# Nanobody mutations at the interface with a Providencia ABM domain-containing protein

The target was an ABM domain-containing protein from Providencia: MSIVVYAQITTEKTDGYLTKKIIRDLAKLSRREKGCIRYDLMARENGYIVFEEWESTNALEMHKNTEHFKRLVEAIALDNASFSVNFSEKV

The starting nanobody, numbered sequentially along its chain, was: QVQLVESGGGLVQPGGSLRLSCAASRSISDALLVGWYRQAPGKERESVASHLIGGRIYYADSVKGRFTISRDNAKNTVYLQMNSLKPEDTAVYYCTTLYYRDAGRSWGQGTQVTVSS

Here is the predicted structure of the unmutated complex.
Amino acid sequence: MSIVVYAQITTEKTDGYLTKKIIRDLAKLSRREKGCIRYDLMARENGYIVFEEWESTNALEMHKNTEHFKRLVEAIALDNASFSVNFSEKV
Amino acid sequence: QVQLVESGGGLVQPGGSLRLSCAASRSISDALLVGWYRQAPGKERESVASHLIGGRIYYADSVKGRFTISRDNAKNTVYLQMNSLKPEDTAVYYCTTLYYRDAGRSWGQGTQVTVSS
């Protein structure tokens, strides 16, 4: 069963470490990962939404160990941003 | 949300030391980030030290070499050892956590650190 992820990044900083480049690089590199089915990035008023689909729980765990994911977490920390995630199985 | 309770703040002279503790109501072993932020009167809250998943540690330039973040996953506790304290370190210090699943970012109520002669 594939795993569907709906992630929200919320930041109040307009000139911080969570740049469009960081987010676009995250999406580009994530789409190249083994087991990534979908990685859609959307802008919103105070941040970003990411809609993801992964072949397995293992693929998602490997994603969390990548350098591009770790760079996102660092940017979130430096900008005092929020990051929330909801999970579903695709039926 | 995770409940976070800070302790260990107080009044200290310049050059002194304090150790802050933050007890979490949930396991911190799978947190993406545990960390310490501070806010001085009239200023924005700023990152002080963060312990990221995967072992990377970040320090603000103003505290490098003086502050050390650590964690005890068995006790669900995060620490900040603060040495060589300066008056500009005076602030309310907040513990924070970030989890991949569920609640997102959580904050404690803060503990006051005052560095004054």

All structures and effects reported here are computed predictions, unverified by measurement.

## 1. Design R56K+Y100F

When R56K+Y100F was introduced, predicted binding held steady. In CDR2, Lys56 preserved the arginine's salt bridge to target Glu74. In CDR3, Phe100 lay against target Leu60, Lys64, Phe69, Phe83, Val85 and Phe87, as tyrosine had, suggesting that the hydroxyl was dispensable in this largely hydrophobic site. The starting nanobody remained the parent sequence.

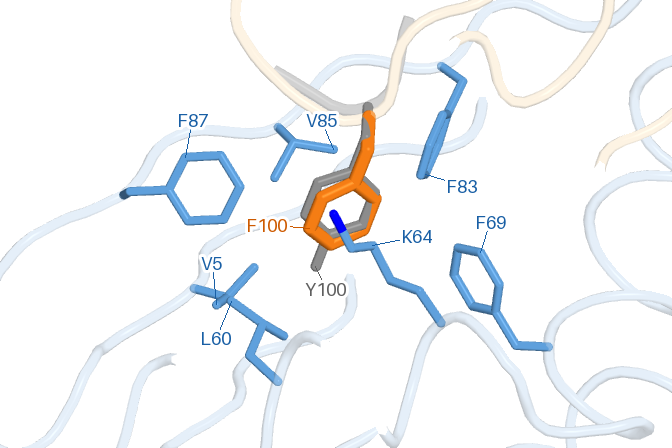
Y100F beside target Leu60, Phe69 and Phe83, with the old side chain gray, the new one orange and target residues blue. These views use one predicted model apiece and draw its polar contacts as dashes; the text follows the consensus of the predictions, so the two can differ.

## 2. Design L32A+L33I

Here L32A+L33I was examined, and predicted binding was diminished. In the parent's CDR1, Leu32 contacted target Phe69, Val73 and Phe83, and Leu33 contacted Ala77. The variant could not be placed reliably, perhaps because alanine was too short to cover that hydrophobic patch. Both mutations were discarded.

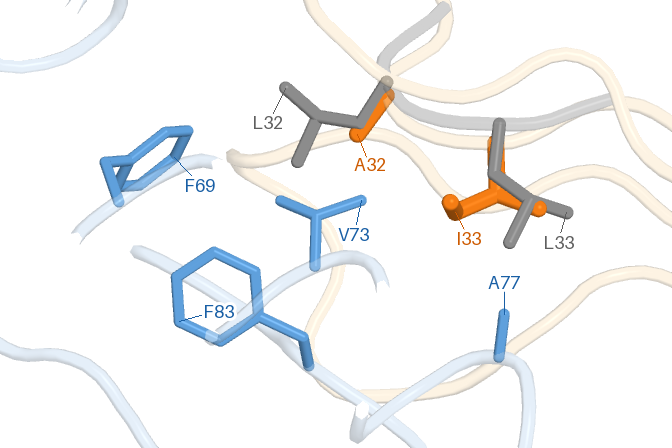
L32A+L33I laid onto the parent's pose, with target Phe69, Val73, Ala77 and Phe83.

## 3. Design R101Y+R105Y

The R101Y+R105Y variant's modelled grip was looser than before. In CDR3, Arg101 had rested on target Phe87, while Arg105 had hydrogen-bonded to the backbone of Ile76 and Ala81. No dependable pose emerged to show whether the tyrosines replaced these interactions, and the parent was kept.

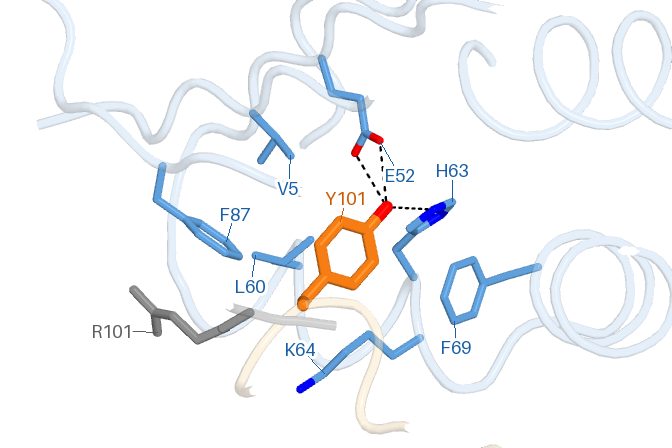
R101Y near target Leu60, Phe69 and Phe87.

## 4. Design R101M+R105L

Owing to R101M+R105L, the predicted complex weakened, and the pair was dropped. Its geometry was uncertain, but a leucine side chain cannot donate the hydrogen bonds that Arg105 made to the target backbone, which may have contributed.

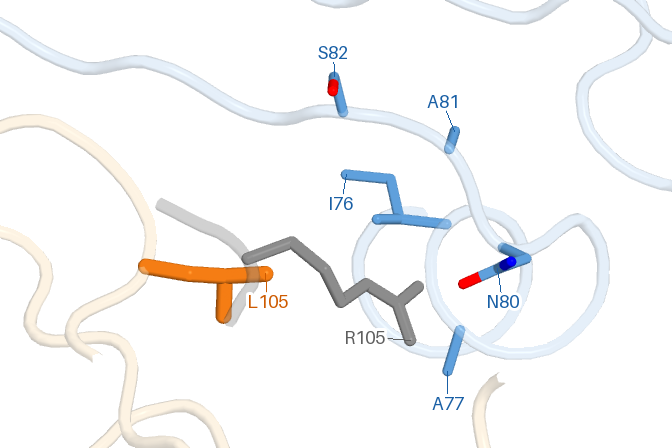
R105L near target Ile76, Asn80 and Ala81.

## 5. Design Y58R+Y100R

Due to Y58R+Y100R, the predicted interaction was severely undermined. Tyr58 in CDR2 had covered target Leu78, and Tyr100 had filled the site around Phe69 and Phe83. Placing charges against these nonpolar surfaces was probably costly. No credible pose was obtained, and the parent stood.

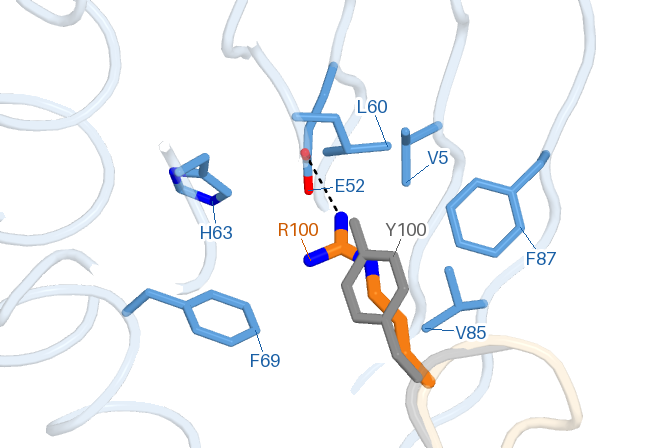
Y100R near target Leu60, Phe69 and Phe87.

## 6. Design L33F+Y100F

With L33F+Y100F introduced, computed binding stayed about level. Phe33 touched only target Ala77, as leucine had, so its bulk added no reach. Binder residues 32 and 100 both lost contact with target Phe83, while Arg105 gained a hydrogen bond to Asn80. These shifts may have offset one another, and the parent was retained.

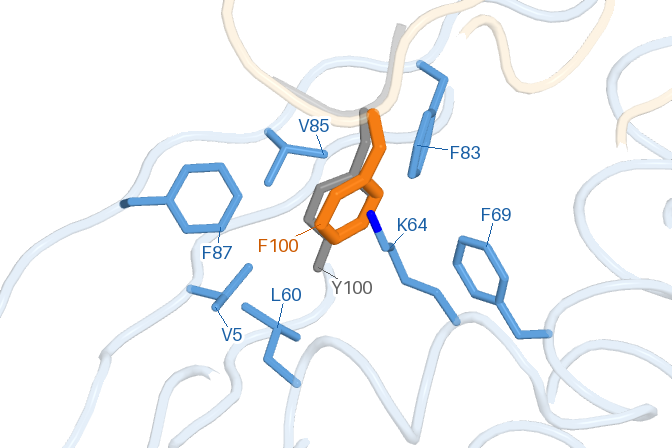
Y100F among target Leu60, Phe69, Val85 and Phe87.

## 7. Design Y58D+R101Y

Y58D+R101Y was examined next, and it reduced predicted binding. The parent's contacts with target Leu78 and Phe87 could not be followed in the unreliable model, although a charged aspartate would be a poor partner for Leu78. Neither mutation was kept.

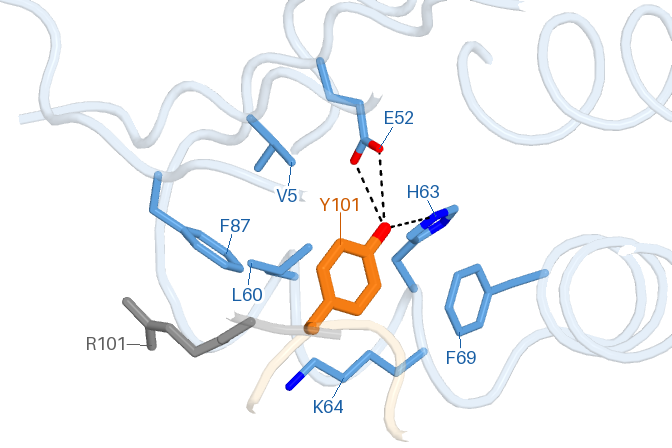
R101Y near target Leu60, Lys64 and Phe87.

## 8. Design Y100G+R101Y

The Y100G+R101Y variant was expected to hold the target more loosely. Glycine removed the ring that had spanned target Leu60, Phe69 and Phe83, plausibly leaving a cavity, though the effect of Tyr101 could not be separated. The pose was unresolved and the design was rejected.

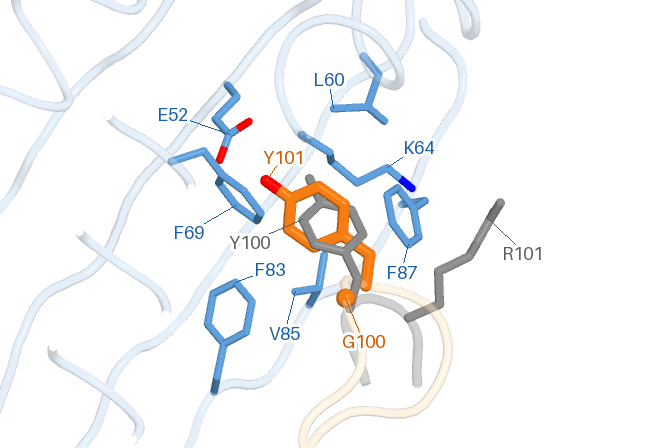
Y100G+R101Y near target Leu60, Phe69, Phe83 and Phe87.

## 9. Design L32F+Y100R

Owing to L32F+Y100R, the modelled complex weakened sharply and had no trustworthy pose. Leu32 and Tyr100 had shared target Phe69 and Phe83. The resemblance to design 5 implicated a charge at position 100, although crowding by Phe32 remained possible. The parent was unchanged.

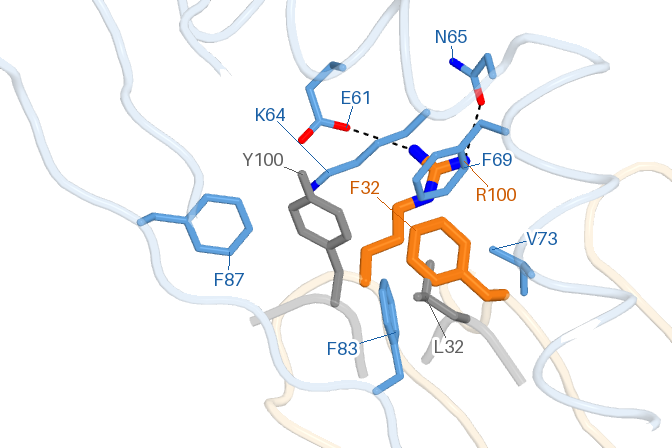
L32F+Y100R near target Lys64, Phe69, Val73 and Phe83.

## 10. Design L33I+Y58L

Due to L33I+Y58L, the predicted interaction was greatly reinforced. Whereas Leu33 had reached only target Ala77, the β-branched Ile33 also met Val73 and Ile76, and Leu58 preserved the contact with Leu78. Elsewhere, binder Ile53 settled against Val73, and Gly104 formed a main-chain hydrogen bond with Phe83.

The aliphatic pair apparently fitted the target's helical surface more closely, which also cast suspicion on L32A in design 2. This design became the parent sequence.

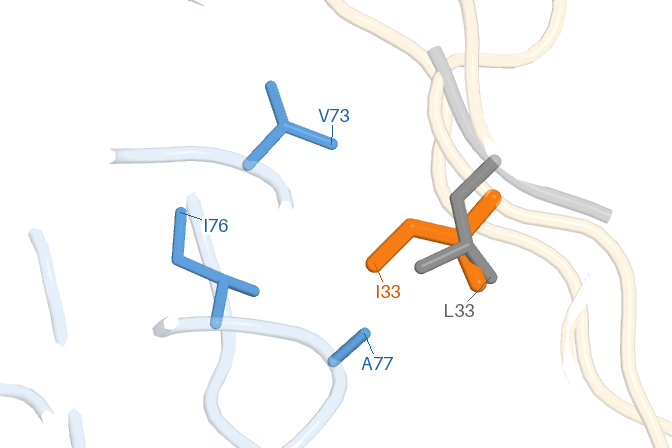
L33I against target Val73, Ile76 and Ala77.

## 11. Design L58Q+R105E

Introducing L58Q+R105E gave far looser predicted binding and an uncertain pose. Glutamine was a polar replacement beside target Leu78. Glutamate, unlike Arg105, could not donate hydrogen bonds to the backbone of Ile76 and Ala81, and may have been repelled by their carbonyls. Both mutations were discarded.

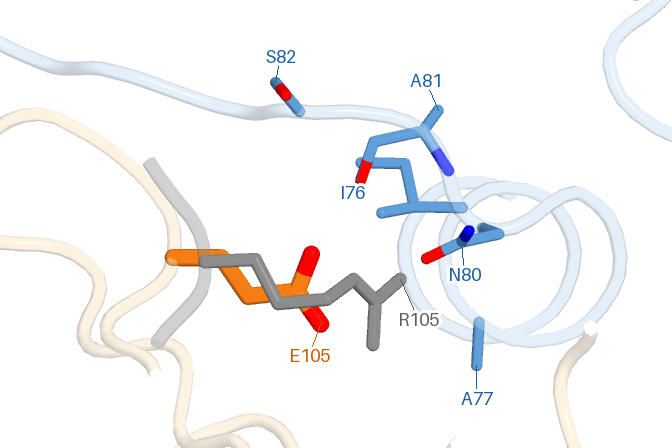
R105E near target Ile76, Asn80 and Ala81.

## 12. Design A103Y+R105H

Here A103Y+R105H was examined, and computed binding declined. In CDR3, Ala103 had grazed target Ser84, but Tyr103 found no lasting partner. His105 kept the hydrogen bond to Ala81 while losing Ile76 and Asn80. Binder Gly104 also lost its bond to Phe83, and framework Trp107 left Asn80. With nothing evident to compensate, the parent was kept.

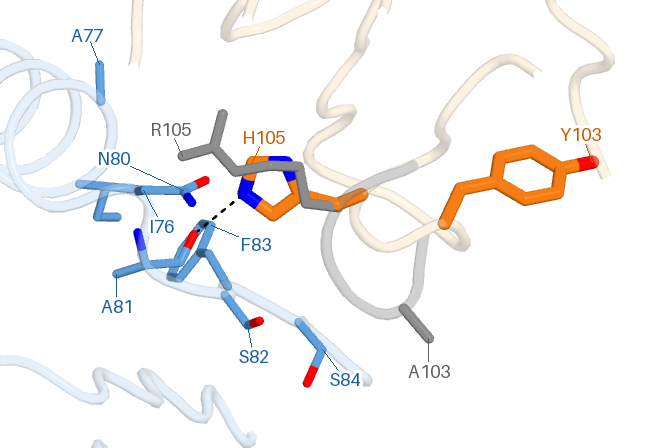
A103Y+R105H beside target Asn80, Ala81, Phe83 and Ser84.

## 13. Design L52R+Y99R

The L52R+Y99R variant's predicted grip was much looser than before. Leu52 in CDR2 had lain against target Glu74, whereas Tyr99 in CDR3 had made no persistent contact. An arginine near Glu74 might have seemed complementary, but no reliable pose resulted and the contacts left the loss unexplained. The pair was dropped.

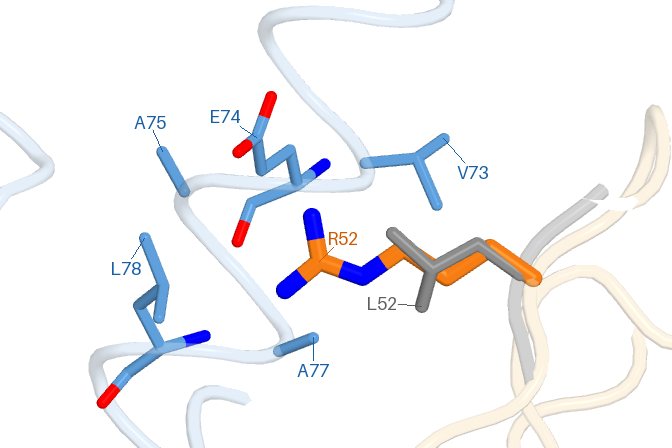
L52R laid onto the parent's pose, near target Val73, Glu74 and Leu78.

## 14. Design R101F+R105W

Owing to R101F+R105W, the predicted complex strengthened. Phe101 retained target Phe87 and added Leu60, extending the hydrophobic coverage. Trp105, whose indole can donate a hydrogen bond, kept the bond to Ala81 but relinquished Ile76 and Asn80. Framework Tyr37 switched its hydrogen bond from the Ala77 backbone to Asn80, while the Gly104–Phe83 bond and Trp107–Asn80 contact disappeared.

The added packing may have outweighed these losses. Neither arginine was therefore indispensable, and designs 3 and 4 probably reflected their particular replacements or their earlier parent. Both mutations were carried forward.

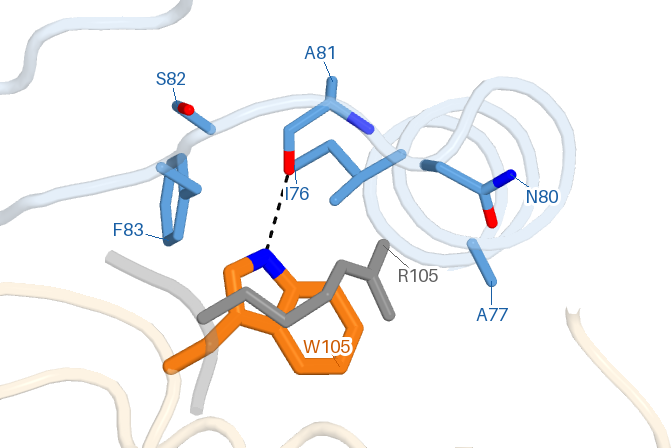
R105W beside target Ile76, Asn80 and Ala81.

## 15. Design L52I+R56K

Due to L52I+R56K, the modelled interaction was undermined. Ile52 contacted target Val73 instead of Glu74, while Lys56 maintained the arginine's packing and salt bridge with Glu74. Because lysine had been tolerated in design 1, the altered branching at position 52 was the likelier cause. The parent stood.

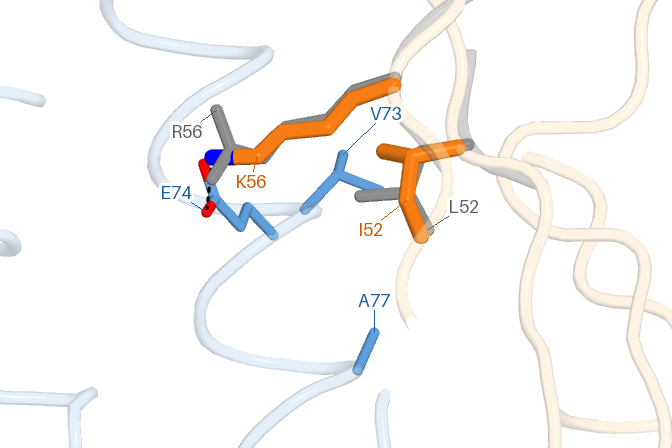
L52I+R56K beside target Val73, Glu74 and Ala77.

## 16. Design I33M+A103T

When I33M+A103T was introduced, predicted binding fell steeply. Met33 kept target Ala77 but lost Val73, and Thr103 only brushed Ser84 and Asn86, little more than alanine had done. Flexible methionine may have fitted the helix less well than isoleucine, although threonine could have shared responsibility. Neither mutation was retained.

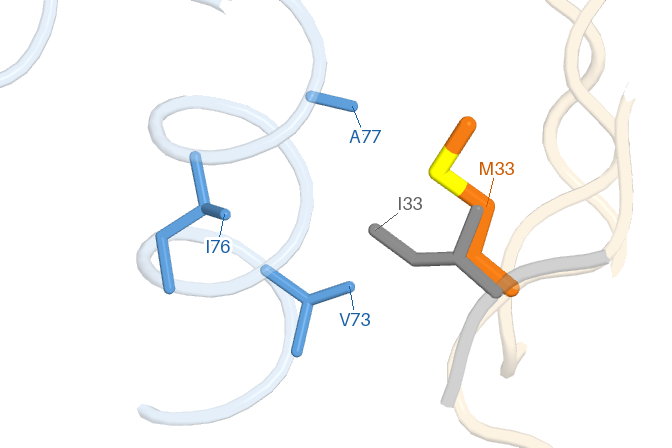
I33M near target Val73, Ile76 and Ala77.

## 17. Design Y100F+D102G

Here Y100F+D102G was examined, and predicted binding was enhanced. Phe100 preserved the tyrosine's contacts and additionally reached target Val5. In CDR3, Asp102 had only skimmed Ser84 and Val85, whereas Gly102 made a main-chain hydrogen bond with Val85. Since designs 1 and 6 had gained nothing while carrying Y100F, glycine's freedom to approach the strand was a plausible explanation, though it was not tested alone. Both mutations were kept.

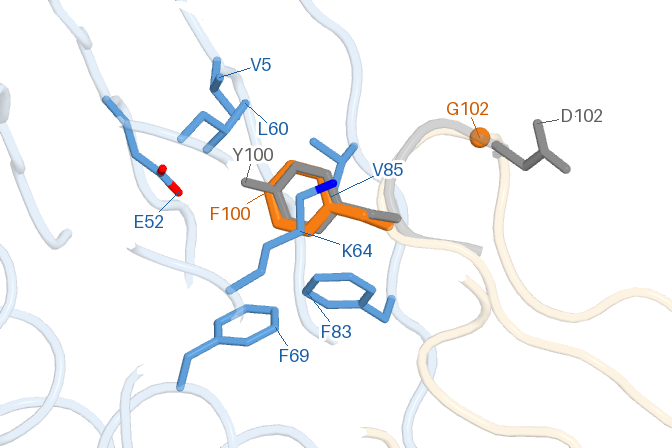
Y100F+D102G against target Val5, Phe69, Phe83 and Val85.

## The final design and the target's preferences

Design 17 was the best overall, with a confidently modelled interface and far stronger predicted binding than the starting nanobody. It carried L33I+Y58L+Y100F+R101F+D102G+R105W.

Its sequence was: QVQLVESGGGLVQPGGSLRLSCAASRSISDALIVGWYRQAPGKERESVASHLIGGRILYADSVKGRFTISRDNAKNTVYLQMNSLKPEDTAVYYCTTLYFFGAGWSWGQGTQVTVSS

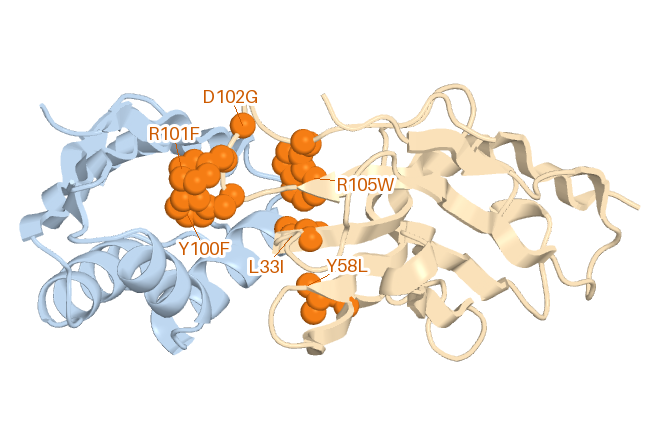
The whole final complex, with the target pale blue, the binder pale orange and side chains that differ from the start as orange spheres.

The predictions favored a mainly hydrophobic binding surface. Phenylalanines at binder positions 100 and 101 covered the site formed by target Leu60, Phe69, Phe83, Val85 and Phe87, with Leu32 and Leu98 also meeting Phe83. Aliphatic side chains suited the helical face: isoleucines at 33 and 53 against Val73, and leucines at 52 and 58 against Glu74 and Leu78, respectively.

The favored polar features were a positive charge at 56 for target Glu74, Tyr37 for Asn80, a donor such as tryptophan at 105 for the Ala81 backbone, and glycine at 102 for pairing with Val85.

Because mutations came in pairs, the cautions were provisional. The predictions argued against charge at 58 or 100, glutamine at 58, truncation at 32 or 100, methionine at 33, replacement of Leu52, enlargement of Ala103, and side chains unable to donate a hydrogen bond at 105.